# Designing a minibinder against a bacterial acyltransferase

Target, a bacterial acyltransferase (possibly one domain of it): MWRGLFINWLASSPLLVNPVRASLMRLYGIRTTTNGIRPGCYFAGRDVVIGADTFVNYRCFFDGSAPIRIGKKCGIGMEVLFCTSTHIMGSATERAGHVNPQPITVGDGCWIGARSVILPGVTIGDGCVIGAGAVVNKDCAPNGMYAGVPARRVKELPVED

Starting binder, 63 residues: MSLQEMFEKFLSDKKLQKMFQKALESMDNGDDGDFYAFLEFAREQGLPDLAEFFYKAFEAPKR

Predicted complex (target, then binder):
């Protein structure tokens, strides 16, 4: 418990260059070869994989209740929330029932827009673009642009360059 | 020595890293003793400003 608070506080310092921040996160247990983690990100658990050459912008939140996997060469916008916590919907007297955490997977080459919310259990396929402020409540098939609340596929993206 | 130079020295020193990781593990058990031992060793190795940086980060969430 205190370990997570301490490490996240230490690594959030703007005095640290990105490679030092990333190295501290690796000592904490985050599995990544990227050095592109900006200040203010919070890793509530250690079961996180971030692929090579992925960039994580300011103040992203990585919930720790289930695994989070992010592929290679992704751009993660500032203040993106990866939420793995959820509950089975309960009765009218207590809607947050039994805990039911679900993992998140983001494929390779994705661009996740600022202030997006990725909900528990979502898989985002390779090459997706998620619009800023989107709430992603369903899986995203590869090579699509998804936007809105809730996010929906609004454009097909080219598969080959 | 700059803060970046101090961190580079820390990240290249296996004993400092092992003591830091041990301190992290002990914190999960509510034991801060290994963290203070890590700070003292860092000071003895000529890294007092680095130790102060870690100490301030450790104390800040308690306020």
């Amino acid at each position: 418990m205190w370990r997570g608070l301490f490490i996240n506080w230490l690594a959030s310092s703007p005095l640290l260059v990105n490679p030092v921040r990333a190295s501290l996160m690796r000592l904490y247990g985050i599995r990544t070869t990227t050095n592109g983690i900006r200040p203010g990100c919070y890793f509530a658990g250690r079961d996180v994989v971030i692929g090579a050459d992925t960039f994580v912008n300011y103040r992203c939140f990585f919930d720790g209740s289930a695994p989070i996997r992010i592929g290679k060469k992704c751009g993660i916008g500032m203040e993106v929330l990866f939420c793995t916590s959820t509950h089975i919907m309960g009765s009218a007297t207590e809607r947050a029932g039994h805990v039911n955490p679900q993992p998140i997977t983001v494929g390779d080459g994705c661009w996740i827009g600022a202030r997006s919310v990725i909900l528990p259990g979502v898989t985002i396929g390779d090459g997706c673009v998620i619009g800023a402020g989107a709430v992603v409540n369903k899986d995203c098939a590869p090579n699509g642009m998804y936007a809105g609340v809730p996010a929906r596929r609004v454009k097909e993206l080219p598969v080959e360059d | 020595m700059s803060l970046q130079e101090m961190f580079e020295k820390f990240l290249s020193d296996k004993k400092l890293q092992k003591m830091f990781q041990k301190a992290l593990e002990s914190m999960d058990n509510g034991d801060d003793g290994d963290f203070y031992a890590f700070l003292e060793f860092a000071r003895e190795q000529g890294l007092p400003d680095l130790a102060e940086f870690f100490y301030k980060a450790f104390e800040a969430p308690k306020r």

The site was a largely hydrophobic surface on two helices near the target's N terminus and the loop between them. Binder helix 1 lay against target L15, L16, V20 and L24, helix 2 against R3, F6, I7 and L27, and helix 4 against W2, F6, W9 and L10. All structures and binding changes described here were computational predictions, not experimental observations.

## G33K and F35L

Predicted binding was reduced relative to the starting design. In binder helix 3, F35 had rested against target F6, while G33 had made no lasting contact. The variant could not be placed reliably on the target, so its contacts offered no explanation. Neither change was kept.

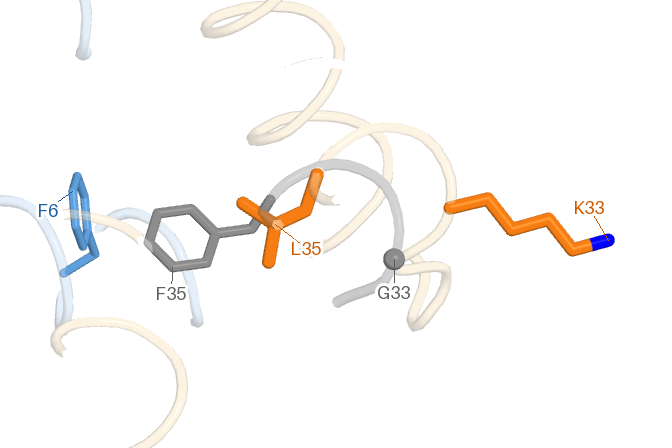
Binder changes F35L and G33K with target F6, showing old side chains in gray, new ones in orange and target residues in blue. The close-ups each come from a single predicted structure, whose polar contacts are dashed; only those that persist from model to model count as bonds in the text.

## F54I and P61V

Predicted affinity rose sharply. In binder helix 4, F54 had touched only target L10, whereas I54 reached both F6 and L10. Binder P61 had met target W2 and W9, and V61 lay against L5, F6 and W9. The branched side chains may have fitted better among the target's aromatic rings, though their contributions could not be separated. This variant became the working design.

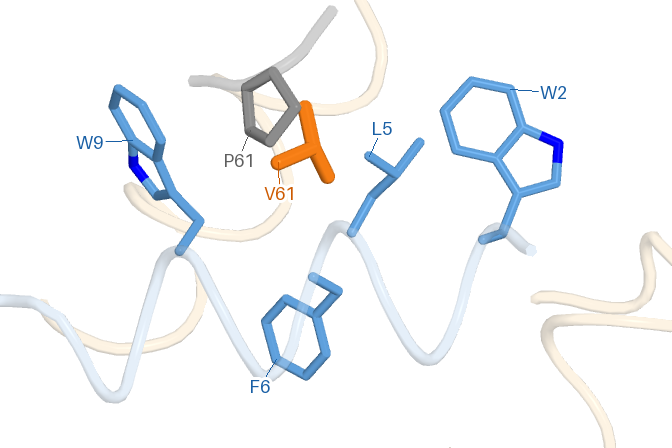
Binder change P61V with target W2, L5, F6 and W9.

## Q4N and A57S

This pair improved predicted binding. In binder helix 1, Q4 had simply leaned on target V17. N4 hydrogen-bonded to the backbone of target L15 and V17 and contacted L16 and V17, suggesting that the shorter amide suited this loop. In helix 4, S57 retained alanine's contact with target L10 but, in this model, not F6. Both changes were carried forward, with neither tested alone.

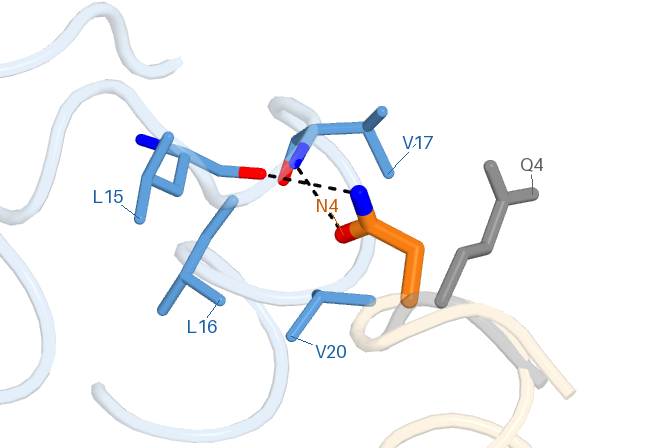
Binder change Q4N with target L15, L16, V17 and V20.

## E8F, F58Y and K62M

Predicted affinity rose. In binder helix 1, E8 had only grazed target V20, while F8 covered V17, P19 and V20, a nonpolar patch that plausibly suited a ring better than a carboxylate. In helix 4, Y58 and M62 preserved their predecessors' contacts with target F6 and W2, respectively. The gain belonged to the three changes together, and all entered the working design.

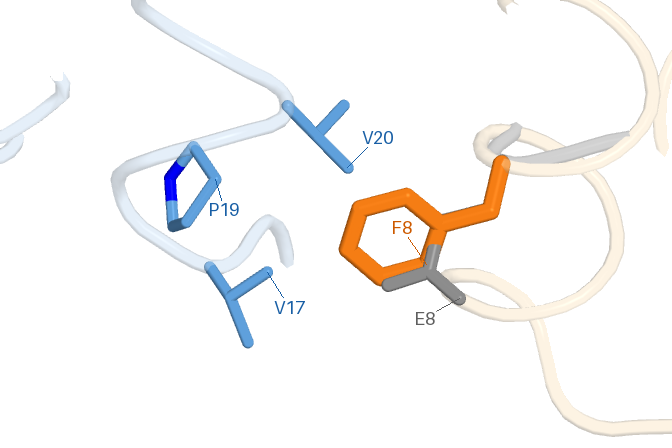
Binder change E8F with target V17, P19 and V20.

## D13S and M27I

Predicted binding was essentially unchanged. Binder loop position 13 had no stable target contact as either aspartate or serine. In helix 2, I27 met target W2 and F6 as methionine had, so one hydrophobic side chain seemed able to replace the other. The working design stayed as it was.

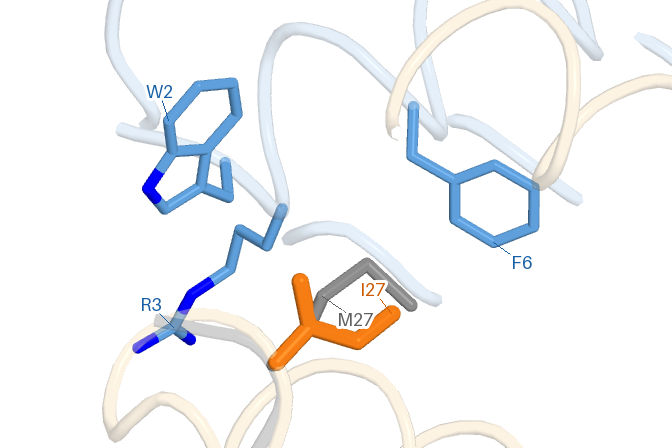
Binder change M27I with target W2, R3 and F6.

## Q17R and M27I

Predicted affinity held about level. In binder helix 2, R17 settled against target L27, which Q17 had only brushed, and I27 again contacted target W2 and F6. The added contact brought no evident benefit, and the changes were not retained.

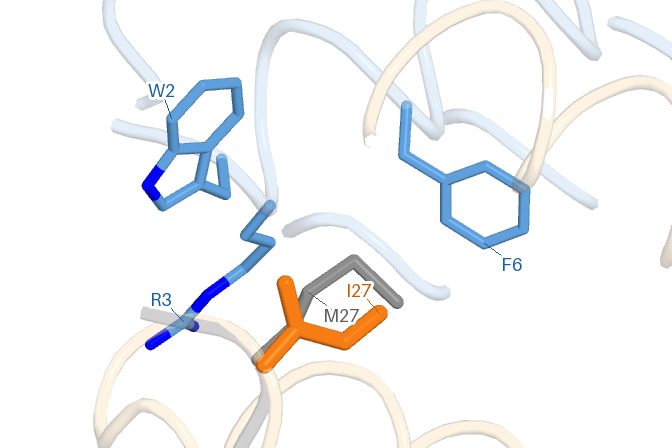
Target W2, R3 and F6 beside binder change M27I.

## M27I and E40A

These changes left predicted binding much the same. Binder I27 maintained the contacts with target W2 and F6. Position 40 in helix 3 did not engage the target before or after, which probably explained why its charge was dispensable. Neither change was adopted.

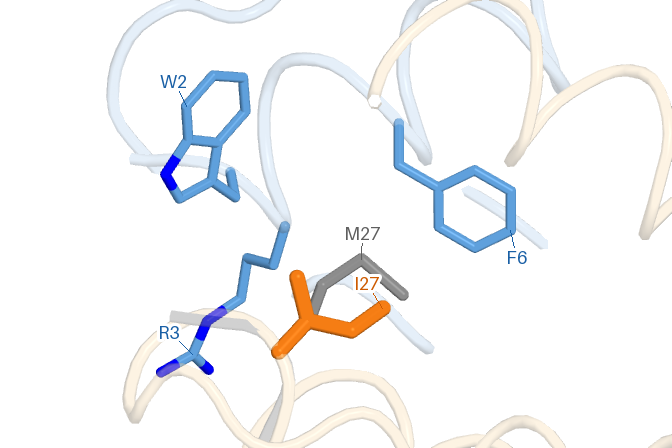
A close-up of binder change M27I and target W2, R3 and F6.

## Q17R, E25K and M27I

Predicted affinity fell. Because Q17R and M27I together had been neutral, the loss pointed to E25K in binder helix 2. E25 had lightly touched target R3, while K25 made no persistent contact, and a positive charge near that arginine was plausibly unfavorable. Binder I27 also shifted from target W2 toward R3, and binder A60 lost target W9. The variant was set aside.

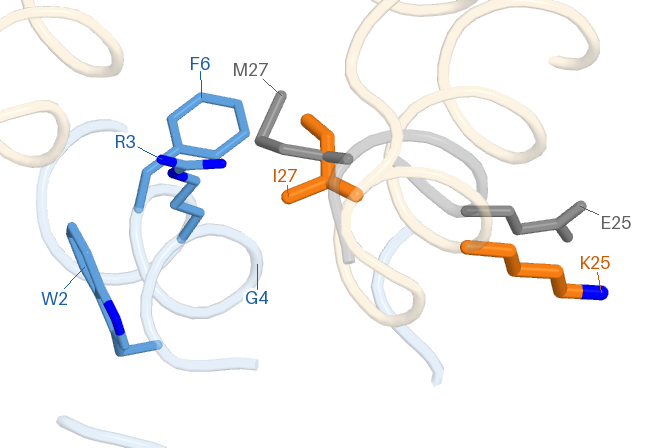
Binder changes M27I and E25K with target W2, R3, G4 and F6.

## F20L and V61L

Predicted binding was greatly reduced. In binder helix 2, F20 had bridged target F6, I7 and L27, but the smaller L20 scarcely reached L27. In helix 4, L61 kept target W2, F6 and W9 but lost valine's contact with L5. Binder M27 and S57 also lost target F6 and L10, respectively. Poorer hydrophobic packing at either changed position could have been responsible, and F20 and V61 stayed.

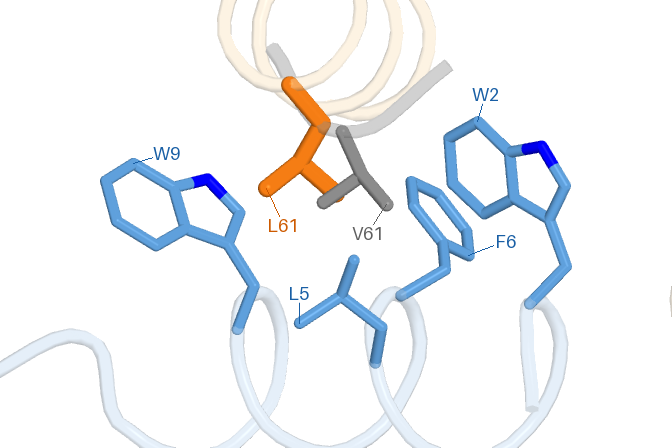
Binder change V61L with target W2, L5, F6 and W9.

## M27I, F35L and Y55E

There was no clear shift in predicted affinity. Binder I27 still met target W2 and F6, and L35 in helix 3 took over phenylalanine's contact with target F6. Position 55 in helix 4 had no steady partner on the target in either form. The changes were not carried forward.

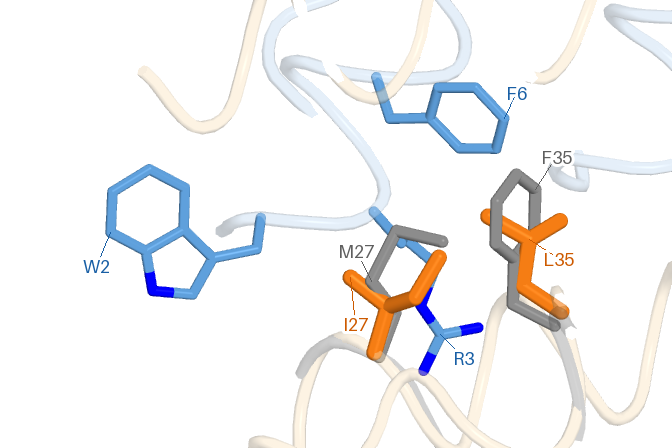
Binder changes M27I and F35L with target W2, R3 and F6.

## F35L and E59K

Predicted binding was about unchanged. Binder L35 lost contact with target F6 this time, and position 59 in helix 4 engaged the target with neither charge. The contact from position 35 therefore seemed expendable, making G33K the likelier cause of the earlier loss with F35L. The working design was left alone.

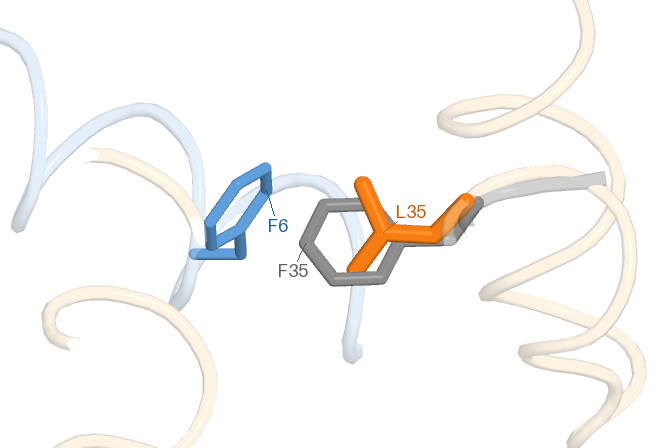
Binder change F35L with target F6.

## L24V and D28N

This variant reduced predicted binding. In binder helix 2, V24 kept target R3 and F6 but fell short of I7, which leucine had reached. N28 preserved aspartate's hydrogen bonds to the backbone of target M1, W2 and R3, but the neutral amide lost the salt bridge to R3. A new salt bridge from binder E25 to R3 apparently did not make up for these losses. Both changes were dropped.

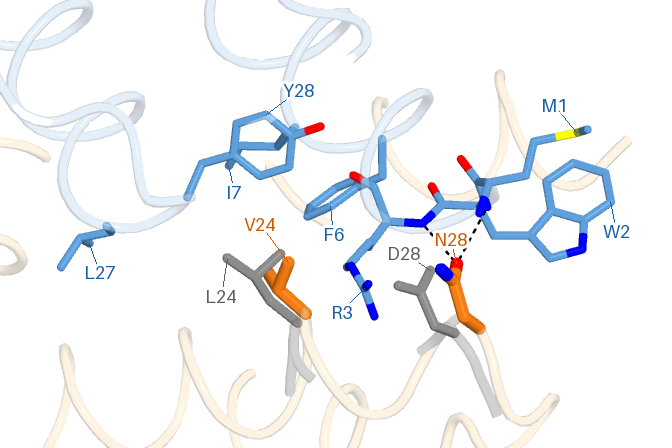
Binder changes D28N and L24V with target M1, W2, R3, F6, I7, L27 and Y28.

## K9A, E40A and F41E

Predicted affinity hardly moved. Binder position 9 in helix 1 and positions 40 and 41 in helix 3 made no sustained target contact before or after, consistent with their tolerance of altered size and charge. None of the changes was kept.

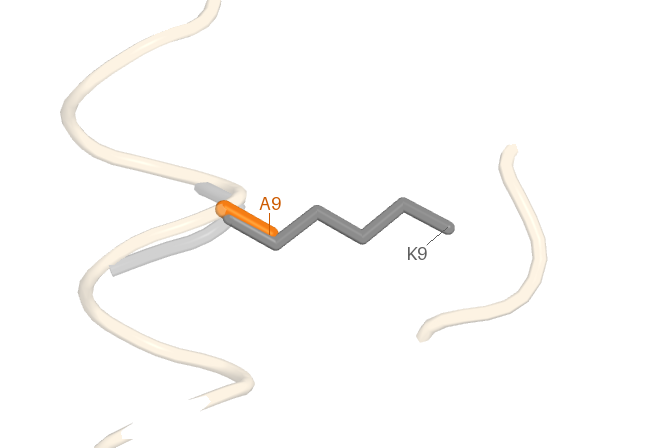
Binder change K9A, with no target residue near enough to be drawn.

## Q21M and D28Q

Predicted affinity fell steeply. In binder helix 2, Q28 only skimmed target W2 and R3, losing both the backbone hydrogen bonds and the salt bridge of D28. M21 kept glutamine's contact with target L27 and added R3, while binder F20 lost target I7 and binder M27 lost target F6. The longer, uncharged Q28 probably fitted the start of the target helix poorly, although Q21M may have contributed. The variant was discarded.

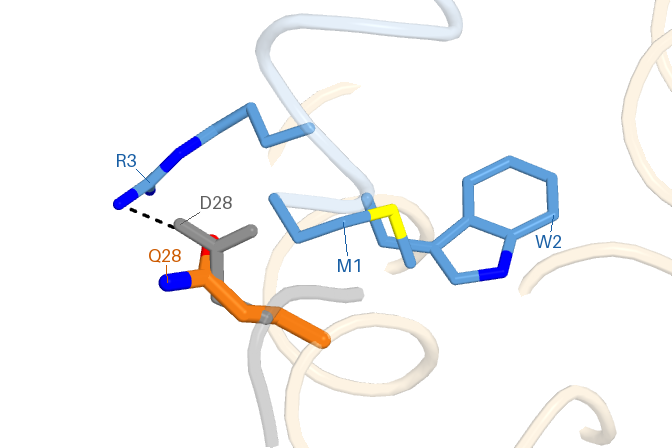
Binder change D28Q with target M1, W2 and R3.

## F7L and E25I

Predicted binding was strongly reduced. In binder helix 1, F7 had nestled among target L16, V20 and L24, while E25 in helix 2 had lain at the edge of target R3. The modelled complex was too uncertain to assign new contacts, and either change could have mattered. Neither was retained.

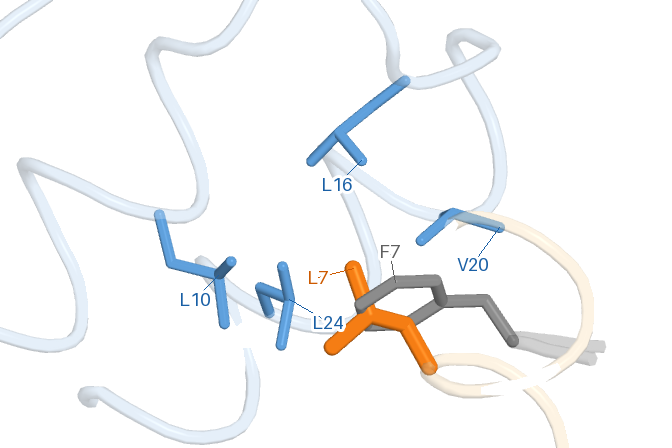
Binder change F7L with target L10, L16, V20 and L24.

## F7L and A60I

Predicted affinity fell by a wide margin. Binder A60 in helix 4 had sat against target W9, and again no reliable bound arrangement emerged. Two large losses sharing F7L suggested that leucine could not fill the space between target L16, V20 and L24, though F7L was never tested alone and I60 might have crowded W9. The working design stood.

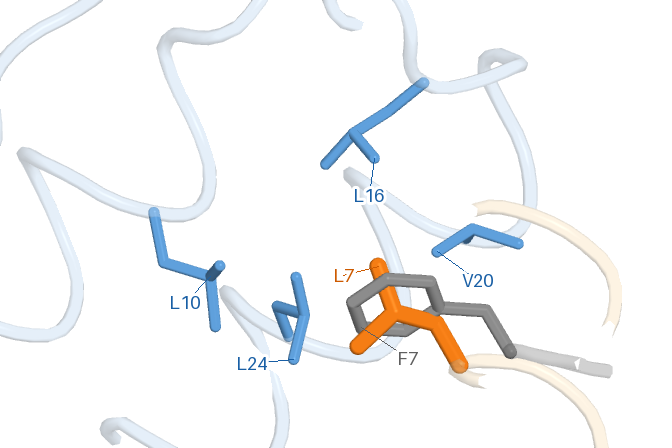
Target L10, L16, V20 and L24 around binder change F7L.

## The design with Q4N, E8F, F54I, A57S, F58Y, P61V and K62M

The best design overall was: MSLNEMFFKFLSDKKLQKMFQKALESMDNGDDGDFYAFLEFAREQGLPDLAEFIYKSYEAVMR

Its predicted binding was greatly improved over the start, and its interface was modelled with confidence.

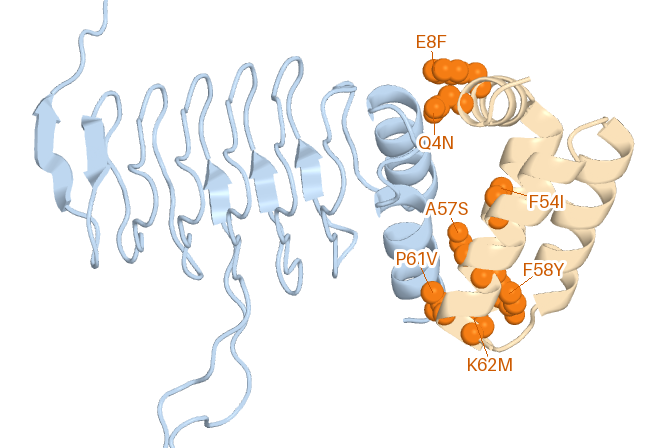
The whole final complex, with the target in pale blue, the binder in pale orange and side chains that differ from the start as orange spheres.

## What the predictions favored

The predictions favored broad hydrophobic coverage. Binder F7 and F8 placed aromatic rings around target V20, while binder F20 and L24 reached across target F6 and I7. In helix 4, the branched pair I54 and V61 suited the face formed by target L5, F6, W9 and L10. Binder position 27 accepted methionine or isoleucine, and position 35 phenylalanine or leucine.

Short polar side chains were favored where the target exposed its backbone: binder N4 at the L15–V17 loop, and binder D28 at the N terminus, where it also paired with target R3. Variants that shrank binder F7, F20 or L24, neutralized D28 or put lysine at position 25 all had lower predicted affinity, so these were changes to avoid, though each came with others. Changes away from the interface offered no predicted gain.